# Side-chain changes in a minibinder modeled against a ferredoxin

The binder covered a largely loop-built surface of a Pseudomonadota ferredoxin. An exposed stretch of glycine, isoleucine and serine formed its center, bordered by short helices, strand residues and the C-terminal tail. All structures were models, and the effects on binding are computed estimates that no experiment has tested.

Target sequence: MSTLTIMPSGKTVEVEAGTNLLQAILDAGEKLISKCGGDAKCGACHLFLTGGRKGVSKMTPAENAKLDTLIGIGSKSRLACQMTLLGTEPVTVELLGALSG

Starting binder, 92 residues: GPGGEEEEERAREILAMFEKSVRNARRAVEDYVRARRAGEGPDREELLEHLERSMKAMREDIAEARKNPRLLRELLRMFRDFLRFIRRNLAQ

The two are predicted to dock like this:
Amino acid sequence: MSTLTIMPSGKTVEVEAGTNLLQAILDAGEKLISKCGGDAKCGACHLFLTGGRKGVSKMTPAENAKLDTLIGIGSKSRLACQMTLLGTEPVTVELLGALSG
Amino acid sequence: GPGGEEEEERAREILAMFEKSVRNARRAVEDYVRARRAGEGPDREELLEHLERSMKAMREDIAEARKNPRLLRELLRMFRDFLRFIRRNLAQ
Repeated sequence: MSTLTIMPSGKTVEVEAGTNLLQAILDAGEKLISKCGGDAKCGACHLFLTGGRKGVSKMTPAENAKLDTLIGIGSKSRLACQMTLLGTEPVTVELLGALSG
Repeated sequence: GPGGEEEEERAREILAMFEKSVRNARRAVEDYVRARRAGEGPDREELLEHLERSMKAMREDIAEARKNPRLLRELLRMFRDFLRFIRRNLAQ
């Protein structure tokens, strides 16, 4: 089981290890847009990984390349559709909201 | 040692992502200015929303860099230059 905390709402859920983070967020009832069906093509599922870097899968080359094209990226940026919860430590993410356009 | 290598790797990641964020945000401003000069009526509020997100990410990176004086100095210099760029291009 992985403890996932979703900010800014503060919602905390227990999620089975191996679960896709985008799916876990949606199952928790939070809003996170994915235009491309989770293939890292559109960047709409961009969020900040604020805690528990070792509790999620490492960034893929496709994820990194897509992040390079986005506005508002930083060292905590990930694409939720490319993240798998590992169950190794608690994870905290911050939802950024949809950008206009 | 292994601990030192991990810290150096993280510092490089932070610097690389910060540089990308600045580059992408500057490009967005330049595109907006170009479109405005061309009379295209670009959406200023959309740009400001994007810049606010960019600055949030930059501030988070700066906060993480506070325990690494060399990295912190580099990030603060880039951030100050970025803010100066914003003032010159969007103060109108």

The binder's first helix lay along target D68 and I73 to S75, while its second reached target F48, G72 to K76, E94 and the tail. Each mutant was built on, and compared with, the best design so far, called the incumbent.

## M17->V + A57->W

Per the model, M17->V + A57->W probably lowered affinity sharply. Binder M17, on the first helix, had rested on target I73, G74 and S75, and A57, on the second, had touched target F48. No reliable pose emerged. Valine may have been too short or tryptophan too bulky, and the starting design was retained.

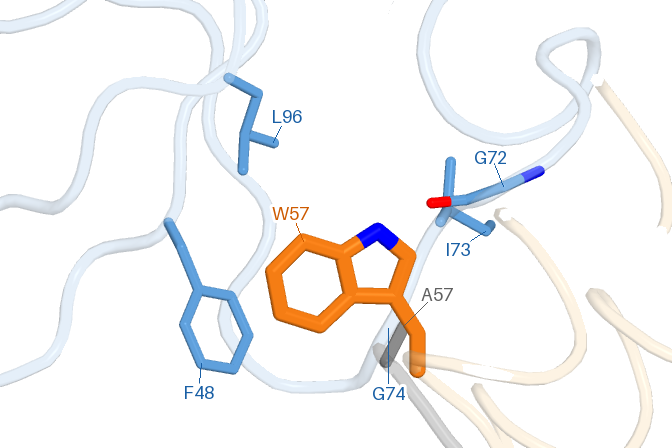
A57->W beside target F48, G72 to G74 and L96, with the old side chain gray, the new one orange and target residues blue, as in all close-ups. These views use one predicted model apiece and draw its polar contacts as dashes; the text goes by what most predictions agree on, which may be fewer bonds.

## S21->D + G41->D + E46->R

With S21->D + G41->D + E46->R included, the binder was predicted to fall far behind the incumbent. Binder S21 had hydrogen-bonded to the target I73 backbone, E46 had touched target S100, and G41 lay in a loop without stable contact. The mutant could not be placed with confidence. Burying a carboxylate against I73 may have been costly, though that change was not isolated.

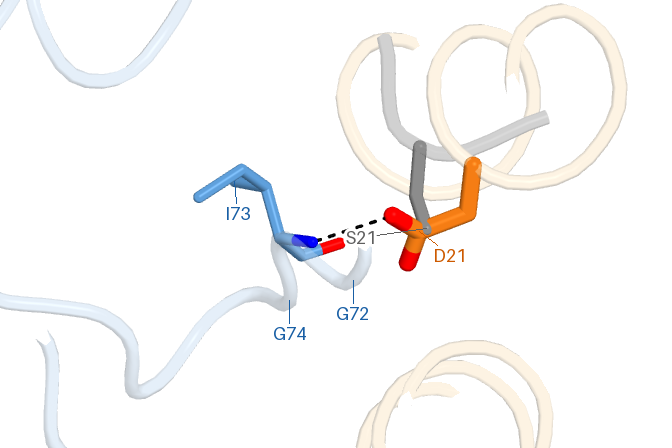
S21->D beside target G72, I73 and G74.

## M17->S

The M17->S mutation severely compromised predicted affinity and left no dependable pose. As the sole change, it implicated binder position 17 directly. A small, polar serine presumably could not replace methionine's nonpolar cover over target I73 to S75.

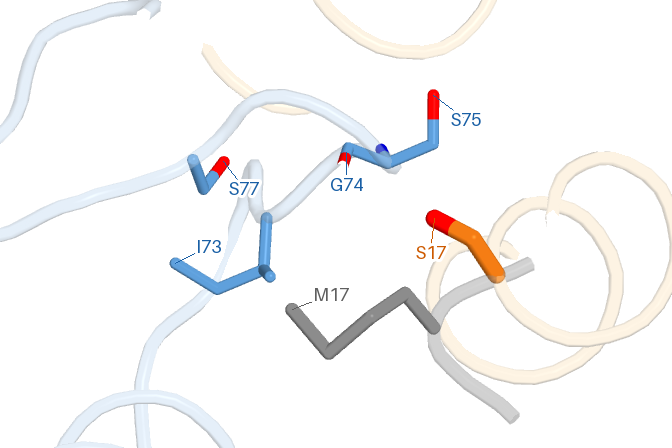
M17->S beside target I73, G74, S75 and S77.

## K20->R + E60->S

Our calculations indicated that K20->R + E60->S favored complex formation, and this mutant became the incumbent. On the first helix, R20 kept lysine's salt bridge to target D68 and hydrogen bond to target N64, gave up contact with target I73, and added a bond to the N64 backbone. Arginine's multiple donors suit such a cluster of acceptors. On the second helix, S60 hydrogen-bonded to target K76, which E60 had only grazed. Either change could have been responsible.

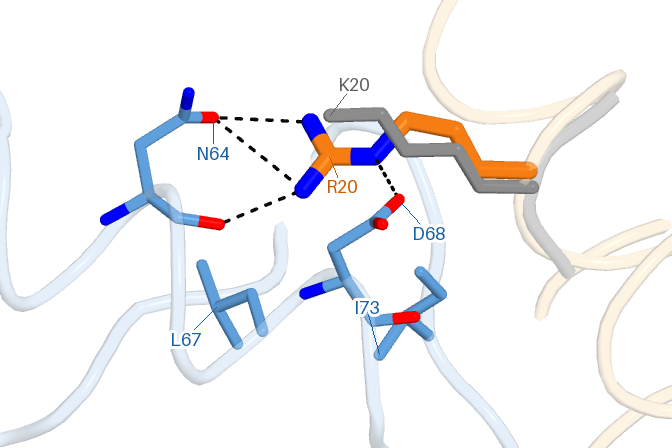
K20->R beside target N64, L67, D68 and I73.

## H50->Y + R53->M

The H50->Y + R53->M variant showed much poorer predicted binding, with no credible pose. On the second helix, binder H50 had contacted target I71, while binder R53 had lain against target G72, L96 and L99 and bonded to the backbone of L96 and G97. Methionine cannot donate those hydrogen bonds, although the larger tyrosine may also have interfered.

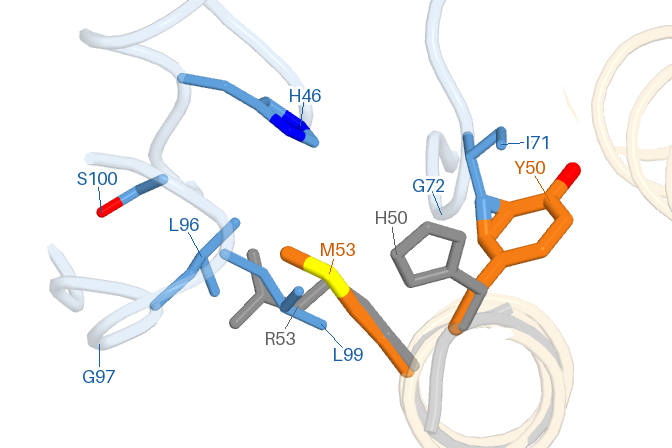
H50->Y + R53->M beside target I71, G72, L96, G97 and L99.

## M17->I + E49->D + K56->R

Per the model, M17->I + E49->D + K56->R probably reduced affinity substantially. Binder I17 still touched target G74 and S75 but no longer reached I73. D49 lost glutamate's contacts with target L99 and S100, whereas R56 preserved the salt bridge to target E94. Shorter reach at 17 and 49 was a plausible cause, despite the conserved chemistry.

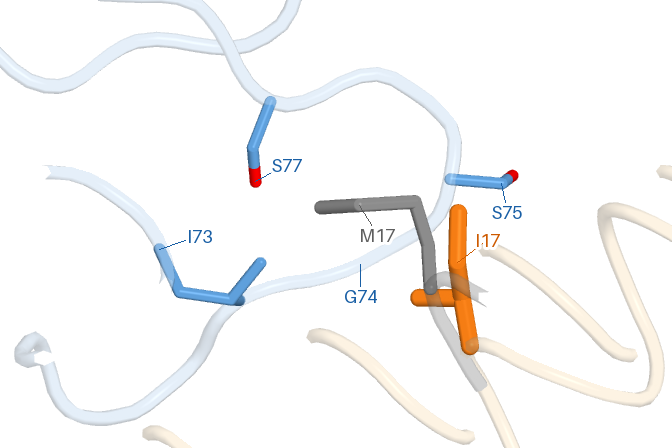
M17->I beside target I73, G74, S75 and S77.

## R20->L + E49->M

As long as R20->L + E49->M was present, the binder was expected to trail the incumbent badly. Its pose was unresolved. Neither nonpolar replacement could reproduce the earlier polar bonds, from binder R20 to target N64 and D68 and from binder E49 to target S100, which may explain the decline.

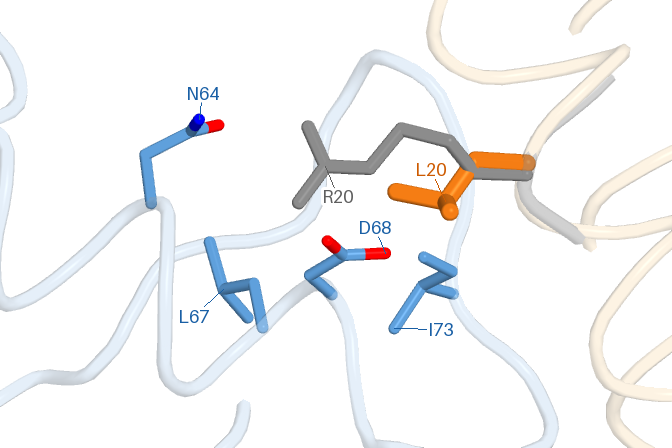
R20->L beside target N64, L67, D68 and I73.

## E19->R

The E19->R mutation raised predicted affinity and was carried forward. Neither residue at this first-helix position made lasting contact with the target. Elsewhere, binder R23 gained a hydrogen bond to the target D68 backbone, and binder E64 a salt bridge to target R53. The benefit appeared indirect, perhaps electrostatic, and local contacts did not explain it.

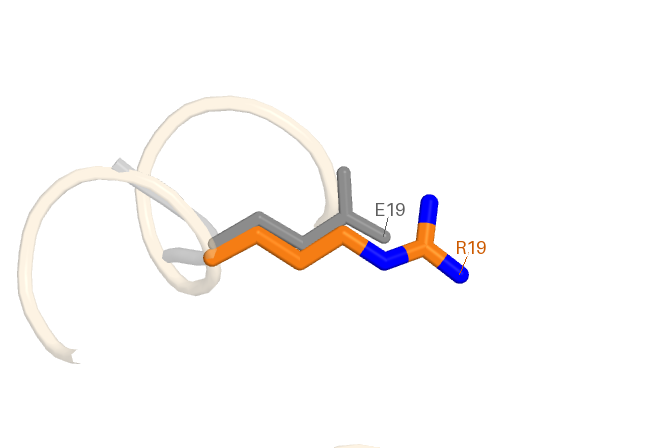
E19->R, with no target residue near enough to be drawn.

## R10->Q + R20->L + A28->N

Our calculations indicated that R10->Q + R20->L + A28->N strongly disfavored complex formation. Binder R10 had hydrogen-bonded to target S75 despite lying near the positive target R53 and K76; Q10 made no stable contact. L20 touched target D68 and I73 but lost arginine's polar bonds. N28, like alanine, only brushed target I71. The loss of first-helix anchors probably outweighed any relief of charge repulsion.

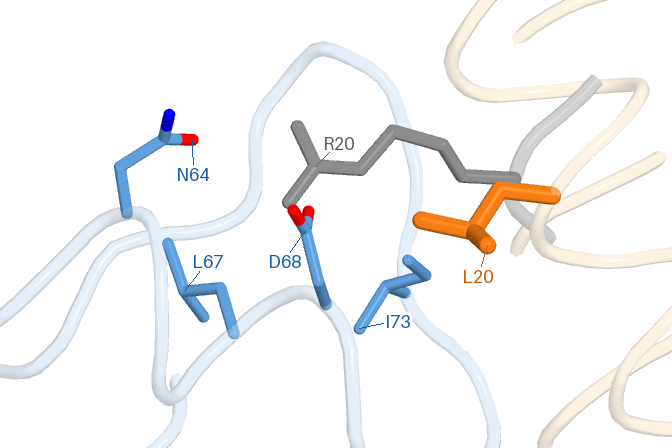
R20->L beside target N64, L67, D68 and I73.

## G3->L + M17->F

The G3->L + M17->F variant showed better predicted binding and replaced the incumbent. Binder F17 retained methionine's contacts with target I73 to S75 and extended to target M59 and L67, suggesting that the ring filled a nonpolar patch more completely. Position 3, in the binder's N-terminal loop, made no steady contact before or after. Phenylalanine was thus the likelier contributor, although it was not tested alone.

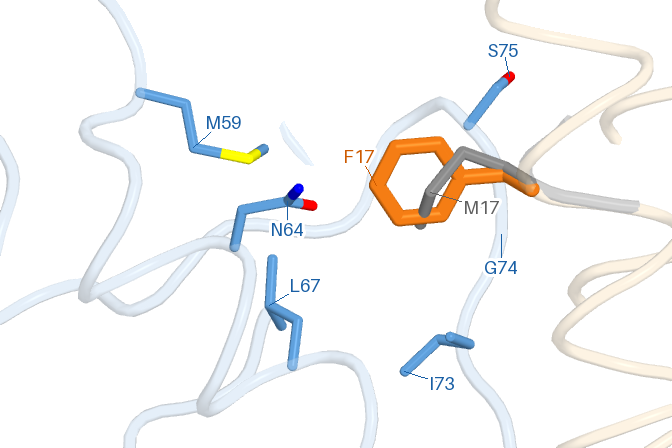
M17->F beside target M59, L67 and I73 to S75.

## F17->I + R53->T

Per the model, F17->I + R53->T probably weakened binding greatly. Binder I17 lost the ring's contacts with target M59, L67 and I73. Binder T53 still touched target G72 and L99 but formed no bonds to the backbone of L96 and G97. Both β-branched residues seemed too short for their sites.

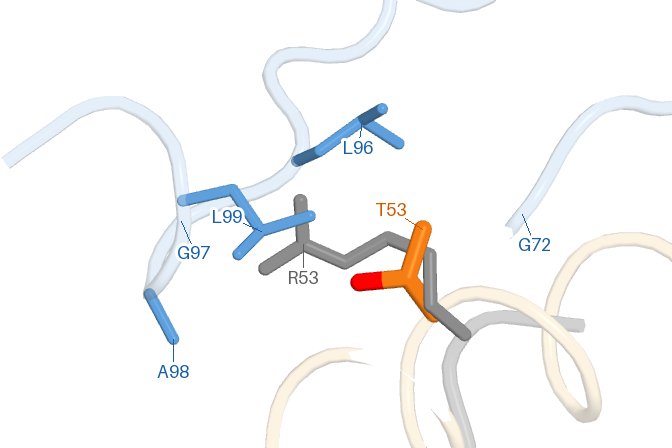
R53->T beside target G72 and L96 to L99.

## D61->V

With D61->V in place, the binder was predicted to underperform the incumbent by a wide margin, and no trustworthy pose was found. On the second helix, D61 had nestled against target G74 and S75, hydrogen-bonding to both the backbone and the hydroxyl of S75. Valine, though similar in size, has no side-chain acceptor to offer.

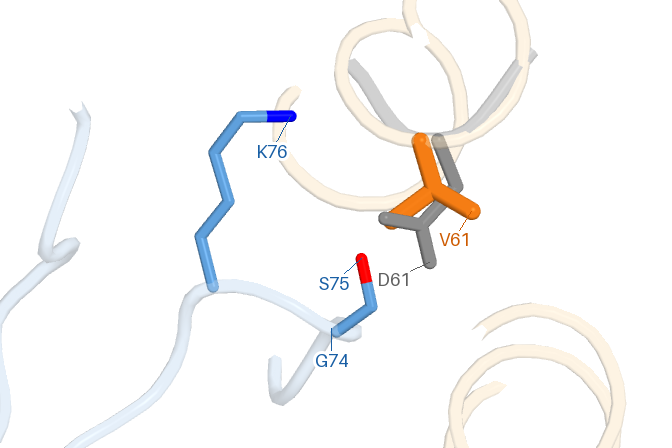
D61->V, laid onto the earlier design's pose, beside target G74, S75 and K76.

## R10->D + R53->Y + E64->L

The R10->D + R53->Y + E64->L combination heavily compromised computed affinity. Binder D10 formed a salt bridge with target R53 but lost the hydrogen bonds to target S75. Binder Y53 kept only the contact with target L99, and L64 lay against target K76 where glutamate had formed a salt bridge. The new charge pair apparently could not offset these losses.

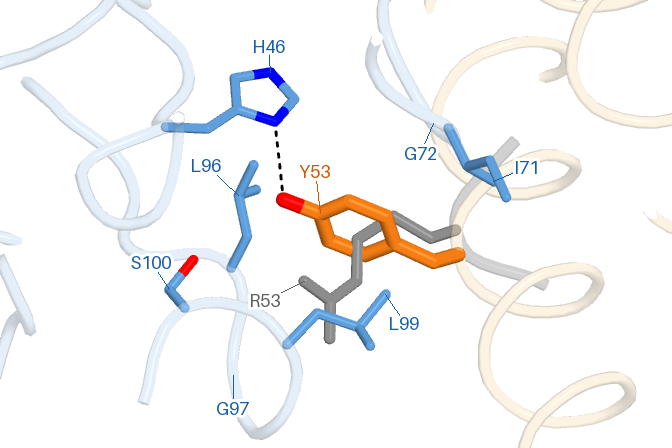
R53->Y beside target I71, G72, L96, G97 and L99.

## D61->G

Our calculations indicated that D61->G was highly unfavorable to complex formation. Glycine made no persistent contact where aspartate had held target G74 and S75, and a new bond from binder E64 to S75 did not compensate. Glycine may also have loosened the helix, but together with valine it pointed to a need for the carboxylate's hydrogen bonds.

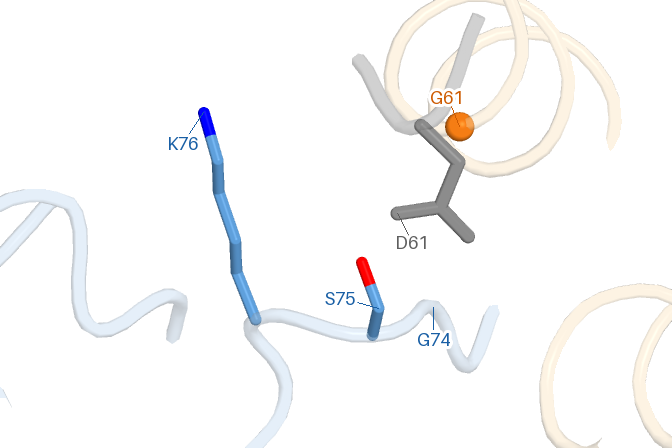
D61->G beside target G74, S75 and K76.

## A16->D + S21->G + H50->K

The A16->D + S21->G + H50->K variant showed improved predicted binding and became the incumbent. Binder D16, like alanine, had no stable target contact, and K50 took over histidine's contact with target I71. G21 lost serine's hydrogen bond and scarcely touched target I73, so that bond was evidently dispensable here. The contacts did not account for the gain.

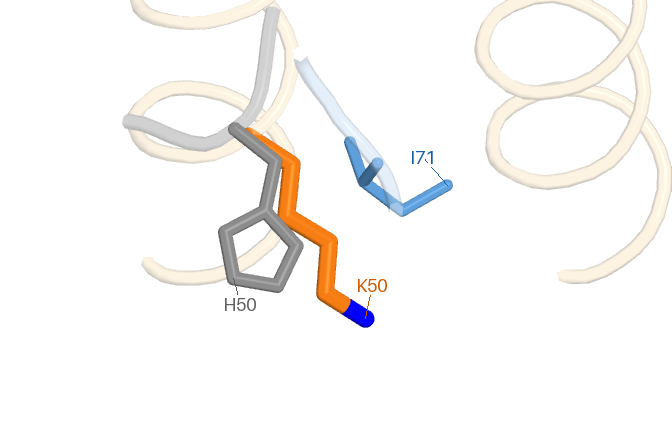
H50->K beside target I71.

## A57->L

Per the model, A57->L probably lowered affinity steeply. Leucine kept the contact with target F48 and added G72 to G74, but binder K56 lost its packing against target F48, as did D61 against G74 and R10 against S75. As may have happened with tryptophan, the extra bulk seemed to displace neighboring interactions.

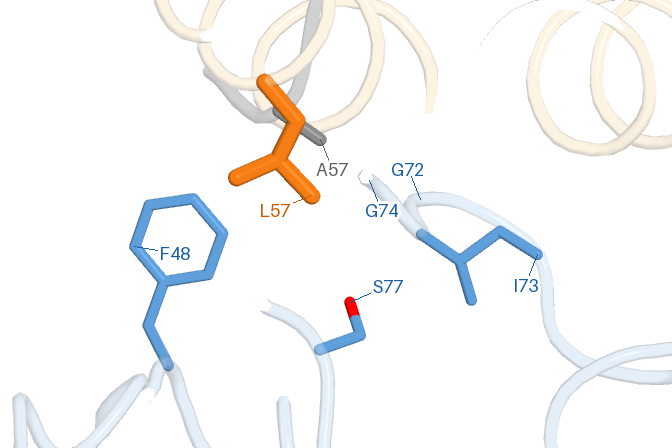
A57->L beside target F48, G72 to G74 and S77.

## The resulting design

The best design carried G3->L + A16->D + M17->F + E19->R + K20->R + S21->G + H50->K + E60->S. It was predicted to bind far better than the starting design, with a confidently modeled interface.

Final binder: GPLGEEEEERAREILDFFRRGVRNARRAVEDYVRARRAGEGPDREELLEKLERSMKAMRSDIAEARKNPRLLRELLRMFRDFLRFIRRNLAQ

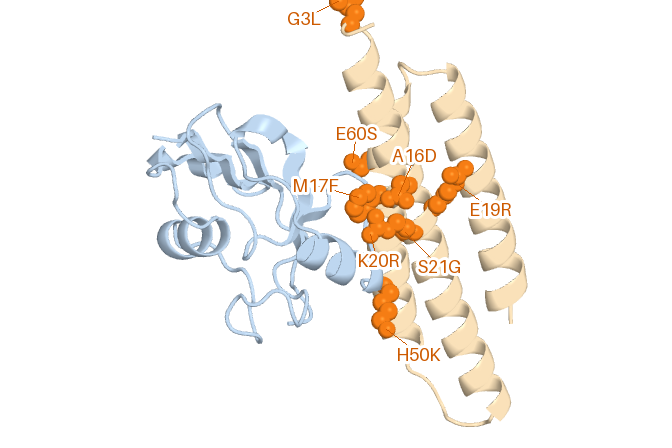
The final complex, with the target pale blue, the binder pale orange and side chains that differ from the start as orange spheres.

## What the target wants from a binder

The predictions favored a large nonpolar residue at binder position 17, with phenylalanine spanning target M59, L67 and I73 to S75. They also favored aspartate at 61, hydrogen-bonded to target S75, and a small residue at 57, beside target F48. Single changes supported the importance of all three positions.

Evidence from combined changes favored arginine at binder 10 for target S75, at 20 for target N64 and D68, and at 53 for the backbone around target G97. Around these, binder R23, K56 and E64 paired with target D68, E94 and R53/K76, respectively, while binder E49 and S60 bonded to target S100 and K76. Arginine was preferred at 19 without direct contact.

The models argued against short or β-branched residues at 17, bulk at 57, removal of the carboxylate at 61 and, less certainly, an acid at 21 or nonpolar replacements for the polar anchors. Added contact was not favored when it disturbed the existing fit along the target's central loop.